# Design review: a nanobody against a PTS sugar transporter IIB subunit

The starting design was a 122-residue nanobody (VHH) modelled against subunit IIB of a PTS sugar transporter from Bacillota. Both chains are numbered sequentially, without an antibody numbering scheme.

Target: MRIMLVCAGGMSTSILVLKMQEACKKQNIKNEIWAIDYCSIKRYVGKVDIVLIAPQIANYISDIQHIMKKETKVYKIEEQAYGLMNGEKILESAMKKYEMEKDCE

Starting nanobody: QVQLQESGGGLVQAGGSLRLSCAASGNLSNIVIMGWYRQAPGKERELVAGILTDGRTYYADSVKGRFTISRDNAKNTVYLQMNSLKPEDTAVYYCAVLERRNGIVFIPDPYWGQGTQVTVSS

The two are predicted to dock like this:
Amino acid sequence: MRIMLVCAGGMSTSILVLKMQEACKKQNIKNEIWAIDYCSIKRYVGKVDIVLIAPQIANYISDIQHIMKKETKVYKIEEQAYGLMNGEKILESAMKKYEMEKDCE
Amino acid sequence: QVQLQESGGGLVQAGGSLRLSCAASGNLSNIVIMGWYRQAPGKERELVAGILTDGRTYYADSVKGRFTISRDNAKNTVYLQMNSLKPEDTAVYYCAVLERRNGIVFIPDPYWGQGTQVTVSS
């Protein structure tokens, strides 16, 4: 899957990307994971399966859902997991939500 | 381009300490993270510690409380102080630099150093 983290210019999502990649290696899962600032979001329309939004910009979630393709899933990163830099929990939660919502379509 | 020069590896008894150094040179303007990975025989390279350009640090759970990463900005050098070393810490340690590509996207694809061997005997 193609998983993109979106932030407001902070560096915390860089650490989360690294930790999520480590979790994929441990589980032998092949995902593409990267991060951008919100200002670049339109460049990635049609190129992403899952968008994960940093808590600091959660107020943009509706705008992001409107910009993305309808098949692209947009989720907010949970504040506690974000603050602890728990990439494994963030990856597992995102993949679980994606499979549940894909099945309901 | 970023060039990395590592030093400080070696052989040490369990419970001992080592300090690794990595000096960075070249175009350093897009660096987001400097850090350390390690690779034990037969295993994939794993993240050990990193330091962000804003000074925040992070560690793998297996090294928390024993390893400390630090940076000398004047020398563009990152250090890994490894205390209370265990045989399972035996690996080749790689300095890593991660950048934002084109100033826009962070992809977790480091520039790597040559690696330095750390061997911890029991």

Every structure and binding effect described here was computed, and none was measured.

The nanobody lay along the target helix running from Met11 to Lys25. Its CDR1 and CDR2 gathered around target Met11, Ser12, Ser14 and Ile15, while framework residues Arg45 and Leu47 met target Lys25 and Glu22 at the far end. CDR3 covered target Val17, Leu18 and Gln21 and reached the neighboring strand, Glu32 to Asp37. Each round mutated the best design so far, called the baseline, and was compared with it.

## Round 1: isoleucine 33 to alanine, phenylalanine 106 to methionine, isoleucine 107 to tyrosine

When Ala33, Met106 and Tyr107 were introduced, the predicted complex was far weaker, with no reliable binding pose. Ile33 in CDR1 had rested against target Ser14. In CDR3, Phe106 had covered target Ser14, Val17 and Leu18 and formed a backbone hydrogen bond with Ala35, while Ile107 only grazed Trp34. Lost packing on the helix was a plausible cause, though no single mutation could be blamed.

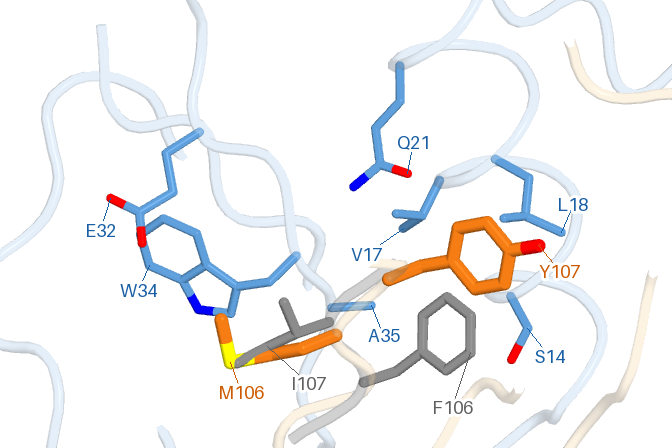
Nanobody phenylalanine 106 to methionine and isoleucine 107 to tyrosine near target Val17, Leu18 and Trp34, with old side chains gray, new ones orange and target residues blue. The close-ups each come from a single predicted structure, whose polar contacts are dashed; only those that persist from model to model count as bonds in the text.

## Round 2: isoleucine 104 to glutamate, phenylalanine 106 to tyrosine

The computed effect of Glu104 with Tyr106 was strongly unfavorable, and the nanobody found no dependable placement. Ile104 in CDR3 had brushed target Asp37 and its neighbors, so a glutamate there may have been repelled. Tyr106 also brought a hydroxyl toward largely nonpolar surface.

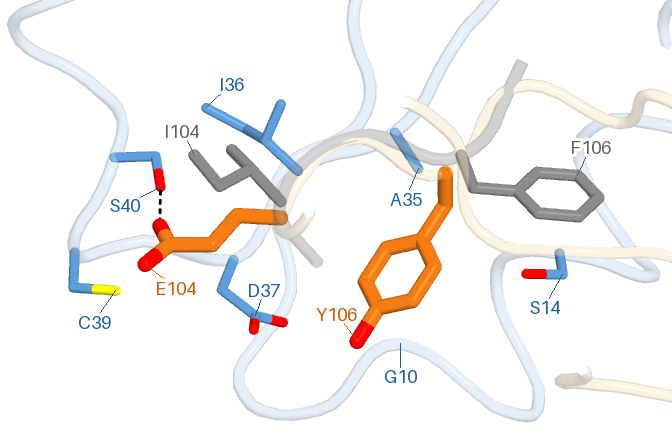
Isoleucine 104 to glutamate and phenylalanine 106 to tyrosine near target Ser14, Ala35 and Asp37.

## Round 3: tyrosine 58 to phenylalanine

The Phe58 variant was predicted to bind more avidly than the baseline. Tyr58 in CDR2 had lain against target Ile15, Leu18 and Lys19, and phenylalanine kept the first two contacts. Removing the hydroxyl probably suited this hydrophobic patch, since burying a polar group without a partner is costly. The gain came even though nanobody Thr53 lost its packing on target Met11 and Arg100 its salt bridge to Asp37. Phe58 was carried forward.

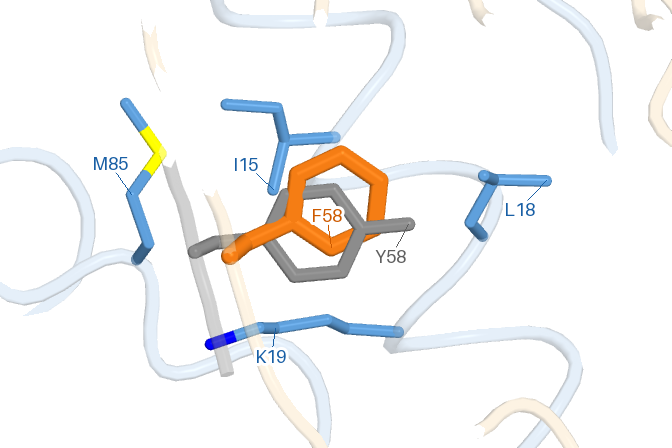
Tyrosine 58 to phenylalanine beside target Ile15, Leu18 and Lys19.

## Round 4: leucine 52 to tyrosine, tyrosine 59 to leucine

With Tyr52 and Leu59 in CDR2, the modelled complex was much weaker and its arrangement uncertain. Leu52 had fitted against target Met11 and Ile15, whereas Tyr59 scarcely reached Lys19. A bulky ring at 52 may have crowded the helix, although losing Tyr59 could also have unsettled the nanobody itself.

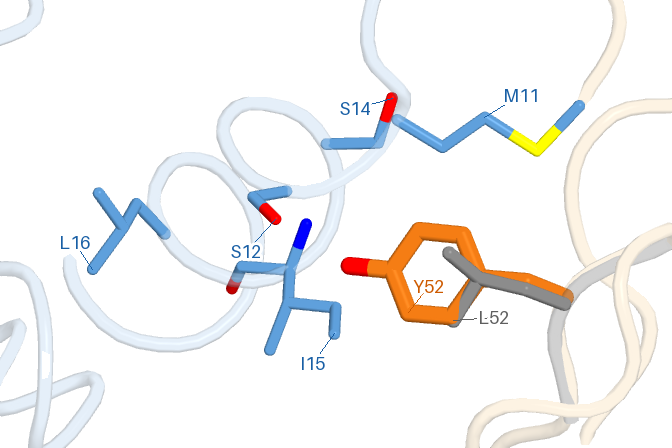
Leucine 52 to tyrosine near target Met11 and Ile15, overlaid on the baseline pose.

## Round 5: phenylalanine 106 to arginine

The predicted effect of Arg106 on binding was severely unfavorable, leaving no credible pose. This lone mutation showed that position 106 mattered in its own right. The phenyl ring had sat on target Ser14, Val17 and Leu18, a surface probably ill suited to a flexible, charged side chain.

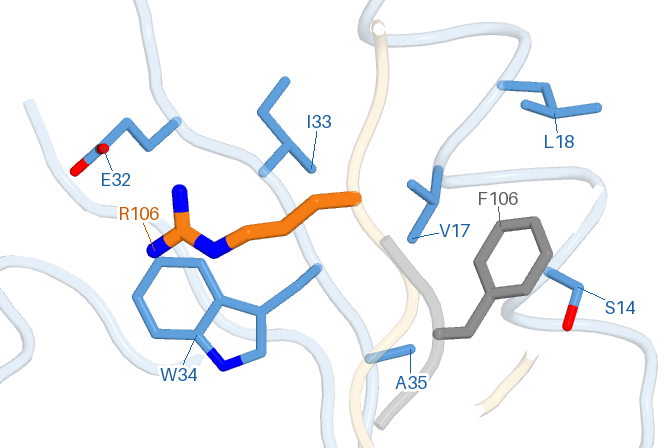
Phenylalanine 106 to arginine near target Ser14, Val17 and Leu18, overlaid on the baseline pose.

## Round 6: leucine 98 to phenylalanine, isoleucine 107 to arginine

The Phe98/Arg107 variant was expected to bind more avidly than the baseline. Phe98 in CDR3 kept leucine's contact with target Leu18, offering it a broader face. Where Ile107 had only skimmed target Trp34, Arg107 lay against the ring and formed a salt bridge with Glu32. Arginine suits an aromatic residue beside an acid because it can engage both, but its share of the gain was not isolated. Both mutations joined the baseline.

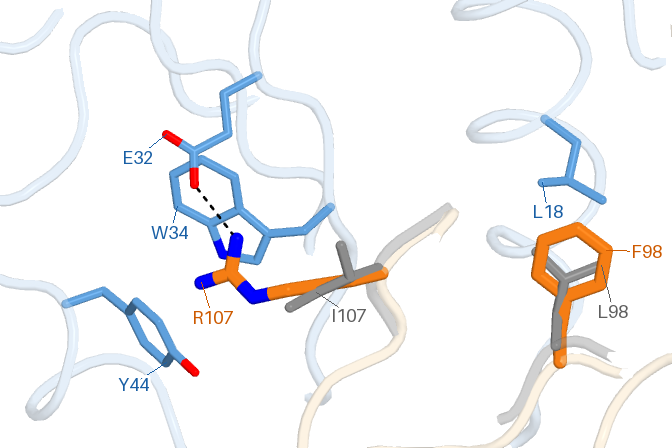
Leucine 98 to phenylalanine and isoleucine 107 to arginine with target Leu18, Glu32 and Trp34.

## Round 7: arginine 56 to isoleucine, isoleucine 104 to glycine

When Ile56 and Gly104 were introduced, the computed complex was far weaker and had no trustworthy pose. Arg56 in CDR2 had hydrogen-bonded to target Ser12, which an isoleucine side chain cannot do. Ile104 had made only glancing contacts around target Asp37, Ser40 and Arg43, so the change at 56 seemed the likelier cause.

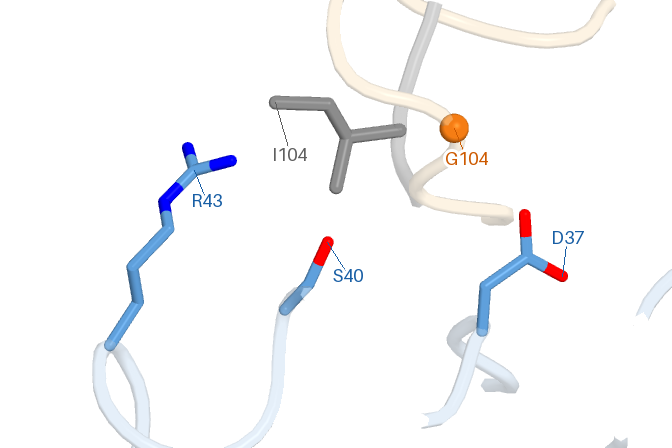
Isoleucine 104 to glycine near target Asp37, Ser40 and Arg43.

## Round 8: phenylalanine 58 to lysine, valine 105 to tryptophan

Lys58 with Trp105 had a strongly unfavorable predicted effect, and no binding mode could be assigned with confidence. Lysine put a positive charge where Phe58 had covered target Ile15, Leu18 and the likewise positive Lys19. Tryptophan may also have been too large for the place of Val105, in CDR3, against target Trp34 and Ile36.

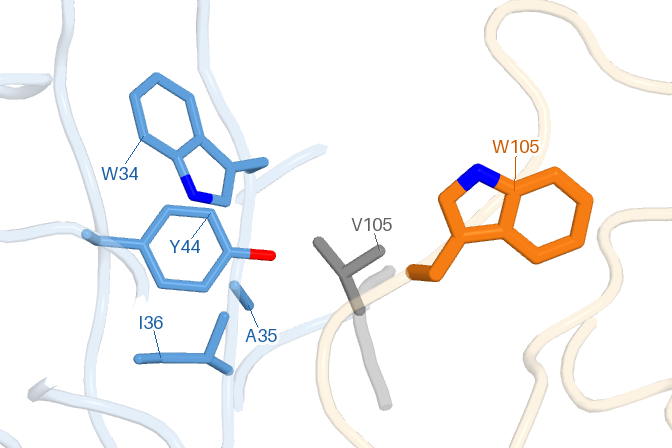
Valine 105 to tryptophan near target Trp34 and Ile36, overlaid on the baseline pose.

## Round 9: arginine 56 to tryptophan, phenylalanine 58 to arginine, phenylalanine 98 to leucine

The Trp56/Arg58/Leu98 variant was predicted to bind far less avidly than the baseline, without a settled pose. It gave up the arginine that bonded to target Ser12, removed two rings from Leu18 and again placed a positive charge near Lys19. Leu98 had been compatible with the starting pose, which cast more suspicion on the CDR2 mutations.

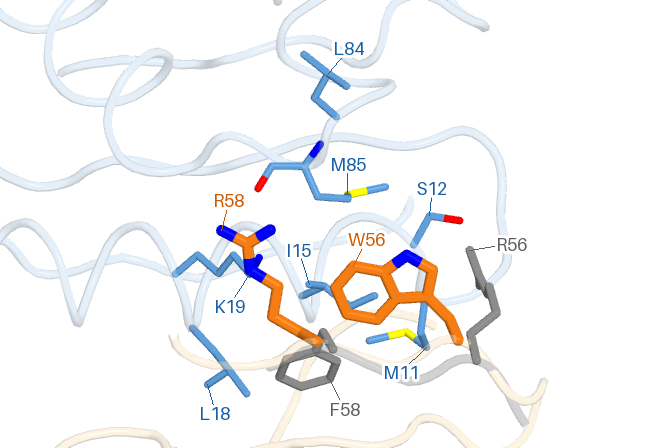
Arginine 56 to tryptophan and phenylalanine 58 to arginine near target Ser12, Ile15 and Lys19, overlaid on the baseline pose.

## Round 10: phenylalanine 98 to methionine, phenylalanine 106 to tryptophan

Once Met98 and Trp106 were in place, the predicted complex was much weaker and could not be positioned reliably. Both original rings had touched target Leu18. Tryptophan kept position 106 aromatic, so if it was responsible, the site probably demanded a particular shape as well as hydrophobicity.

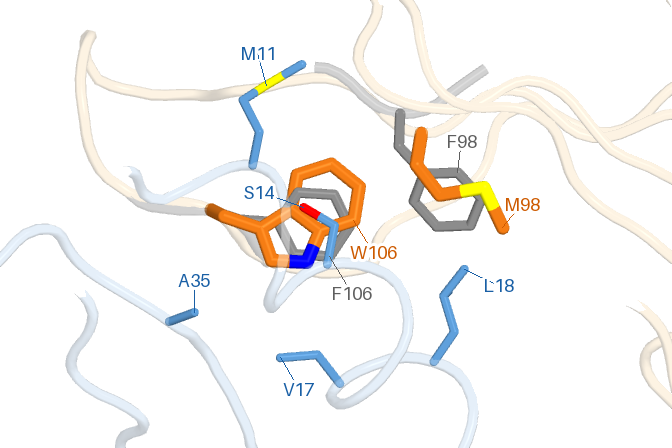
Phenylalanine 98 to methionine and phenylalanine 106 to tryptophan near target Ser14, Val17 and Leu18.

## Round 11: phenylalanine 98 to glycine, isoleucine 104 to asparagine, phenylalanine 106 to valine

The modelled effect of Gly98, Asn104 and Val106 was heavily unfavorable, and no convincing pose emerged. Shrinking both phenylalanines presumably stripped much of the cover from target Val17 and Leu18. Any contribution from Asn104, at a lightly engaged position, could not be separated out.

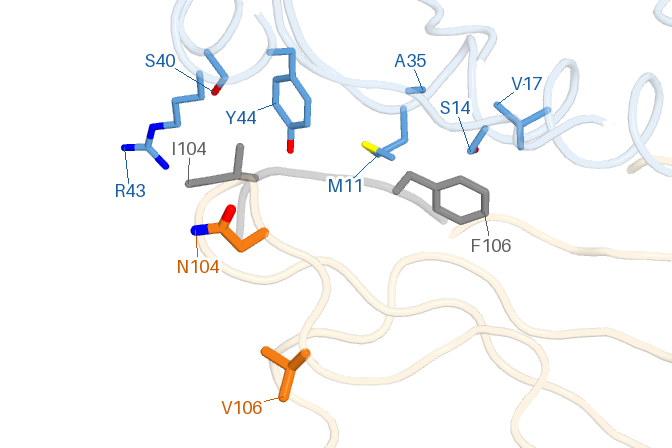
Isoleucine 104 to asparagine and phenylalanine 106 to valine near target Ser14, Val17 and Ser40, overlaid on the baseline pose.

## Round 12: valine 105 to phenylalanine, phenylalanine 106 to glutamate

The Phe105/Glu106 variant was expected to bind much less avidly than the baseline, and its placement was unresolved. Glutamate put a charge where the ring had met target Val17 and Leu18. A phenylalanine one position earlier did not compensate, probably because that position had faced target Trp34 and Ile36, away from the helix.

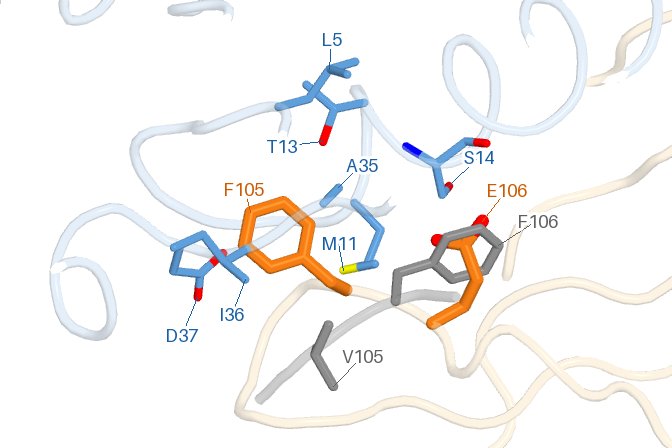
Valine 105 to phenylalanine and phenylalanine 106 to glutamate near target Ser14, Ala35 and Ile36, overlaid on the baseline pose.

## Round 13: valine 32 to leucine, asparagine 102 to proline, isoleucine 104 to glycine

When Leu32, Pro102 and Gly104 were introduced, the predicted complex was tighter. Val32 in CDR1 no longer held a steady contact in the baseline, and the longer leucine reached target Met11. Neither asparagine nor proline at 102 engaged the target consistently, and Gly104 touched it only lightly.

Between them, however, Gly103 gained backbone hydrogen bonds to the main chain of target Asp37 and to Ser40. Proline's rigidity and glycine's freedom may have reshaped the CDR3 turn, though no one mutation could be credited. Nanobody Val105 lost its packing on target Trp34 and Ile36, as did Ile33 on Leu18. All three mutations were kept, and the tolerance of Gly104 strengthened the suspicion of Ile56 in round 7.

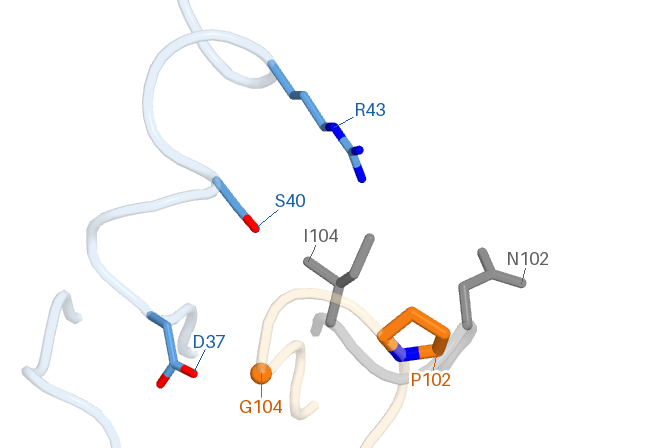
Asparagine 102 to proline and isoleucine 104 to glycine near target Asp37, Ser40 and Arg43.

## Round 14: isoleucine 33 to glutamine, threonine 53 to lysine, arginine 100 to tyrosine

Together, Gln33, Lys53 and Tyr100 had a sharply unfavorable computed effect, with no dependable pose. In this baseline, Arg100 in CDR3 again formed a salt bridge with target Asp37 and also bonded to the backbone of Gly9 and Gly10, a network tyrosine was unlikely to reproduce. The mutations also disturbed Ile33's packing on target Ser14 and added a charge near Met11, which Thr53 had just brushed.

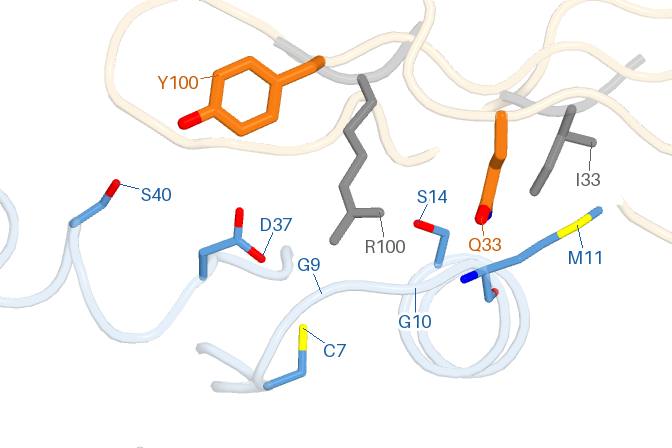
Isoleucine 33 to glutamine and arginine 100 to tyrosine near target Gly9, Gly10, Ser14 and Asp37.

## Round 15: arginine 107 to lysine

The Lys107 variant was predicted to bind less avidly than the baseline. Lysine preserved both the salt bridge to target Glu32 and the packing on Trp34, so the local contacts did not explain the decline. Arginine's flat guanidinium group may simply have matched the ring and the acid better. Elsewhere, nanobody Arg100 lost its bond to target Gly9.

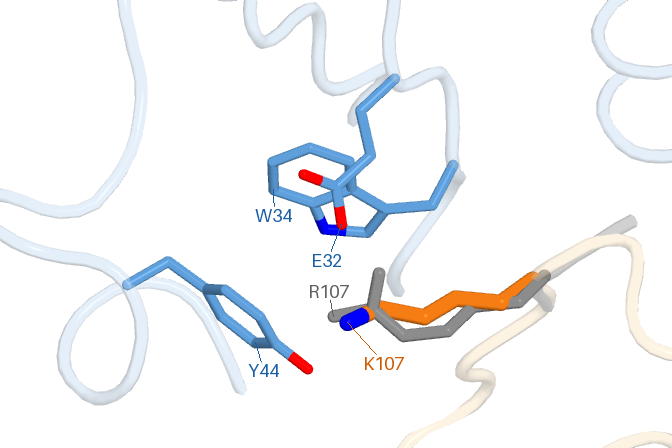
Arginine 107 to lysine beside target Glu32 and Trp34.

## Round 16: leucine 52 to tryptophan

With Trp52 introduced, the modelled complex was far weaker. Tryptophan retained leucine's contacts with target Met11 and Ile15 and even added a hydrogen bond to Ser14. However, nanobody Arg56 lost its bond to target Ser12, and Arg100 its bond to Gly9. The large ring probably shifted the surrounding interface, at a cost that outweighed both the new bond and the relief of a like-charge approach between nanobody Lys64 and target Lys19.

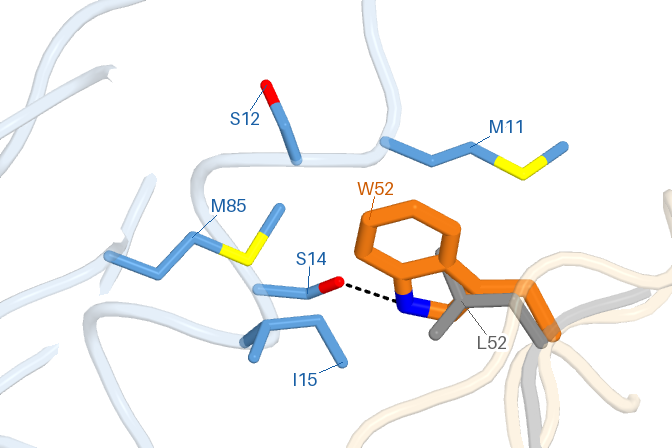
Leucine 52 to tryptophan beside target Met11, Ser12, Ser14 and Ile15.

## Round 17: phenylalanine 58 to leucine, phenylalanine 98 to leucine

The predicted effect of Leu58 with Leu98 was strongly unfavorable, and the pose became unreliable. Both rings had lain on target Leu18, with Phe58 also spanning Ile15 and Lys19. Because the replacements were still hydrophobic, the loss suggested that ring size or shape mattered at one or both positions.

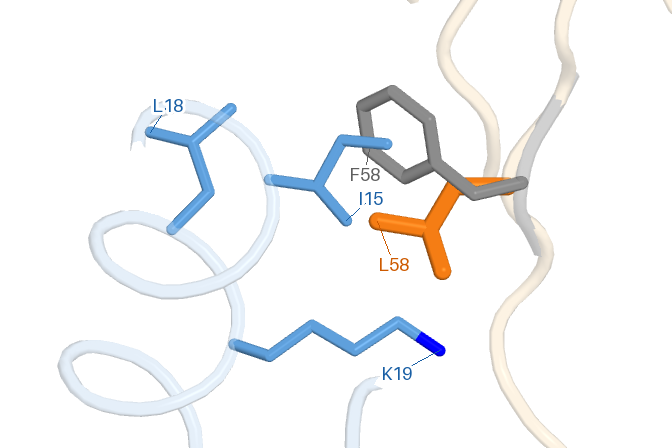
Phenylalanine 58 to leucine near target Ile15, Leu18 and Lys19, overlaid on the baseline pose.

## Round 18: phenylalanine 98 to leucine, proline 102 to glycine

The Leu98/Gly102 variant was expected to bind far less avidly than the baseline and yielded no well-defined pose. Leucine offered target Leu18 less surface, and glycine may have loosened the CDR3 turn. Since the starting design had docked with Leu98, and Pro102 had no steady target contact, contacts alone did not account for so large a loss.

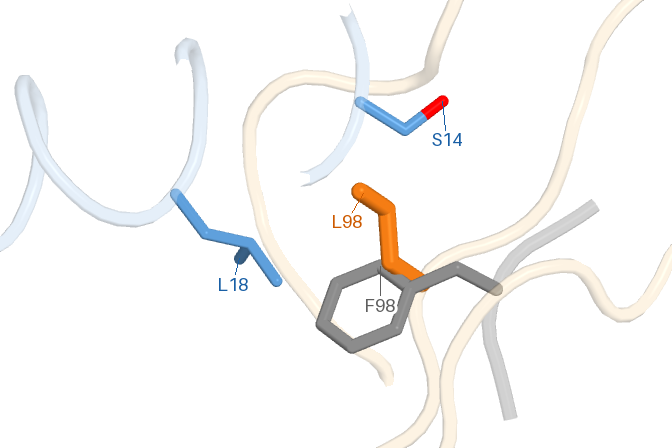
Phenylalanine 98 to leucine near target Ser14 and Leu18.

## The resulting design

The best design came from round 13 and carried Leu32, Phe58, Phe98, Pro102, Gly104 and Arg107. It was predicted to bind far better than the start, with a confidently modelled interface.

Final nanobody: QVQLQESGGGLVQAGGSLRLSCAASGNLSNILIMGWYRQAPGKERELVAGILTDGRTFYADSVKGRFTISRDNAKNTVYLQMNSLKPEDTAVYYCAVFERRPGGVFRPDPYWGQGTQVTVSS

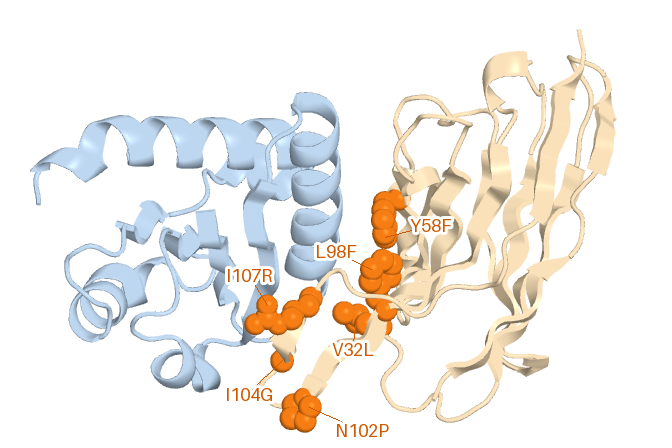
The whole final complex, with the target pale blue, the nanobody pale orange and the side chains that differ from the start as orange spheres.

## What the predictions favored on this target

The predictions favored close hydrophobic cover of the target helix. Nanobody Phe58, Phe98 and Phe106 surrounded target Leu18, and the mid-sized aliphatic Leu32 and Leu52 met Met11. Every variant lacking Phe106 fared far worse, although only arginine was tested alone.

Around that core, they favored arginines with specific partners: nanobody Arg107 with target Glu32 and Trp34, Arg100 with Asp37 and the Gly9–Gly10 loop, and Arg56 with Ser12. They also favored a Pro102–Gly103–Gly104 turn, whose backbone bonded to target Asp37 and Ser40, complementing the bond between nanobody Phe106 and target Ala35.

The clearest things to avoid, each predicted from a single mutation, were arginine at 106, tryptophan at 52 and, less severely, lysine at 107. Positive charge at 58, large rings at 105 and replacements of Arg56, Phe98 or Arg100 also looked unfavorable, but were seen only alongside other mutations.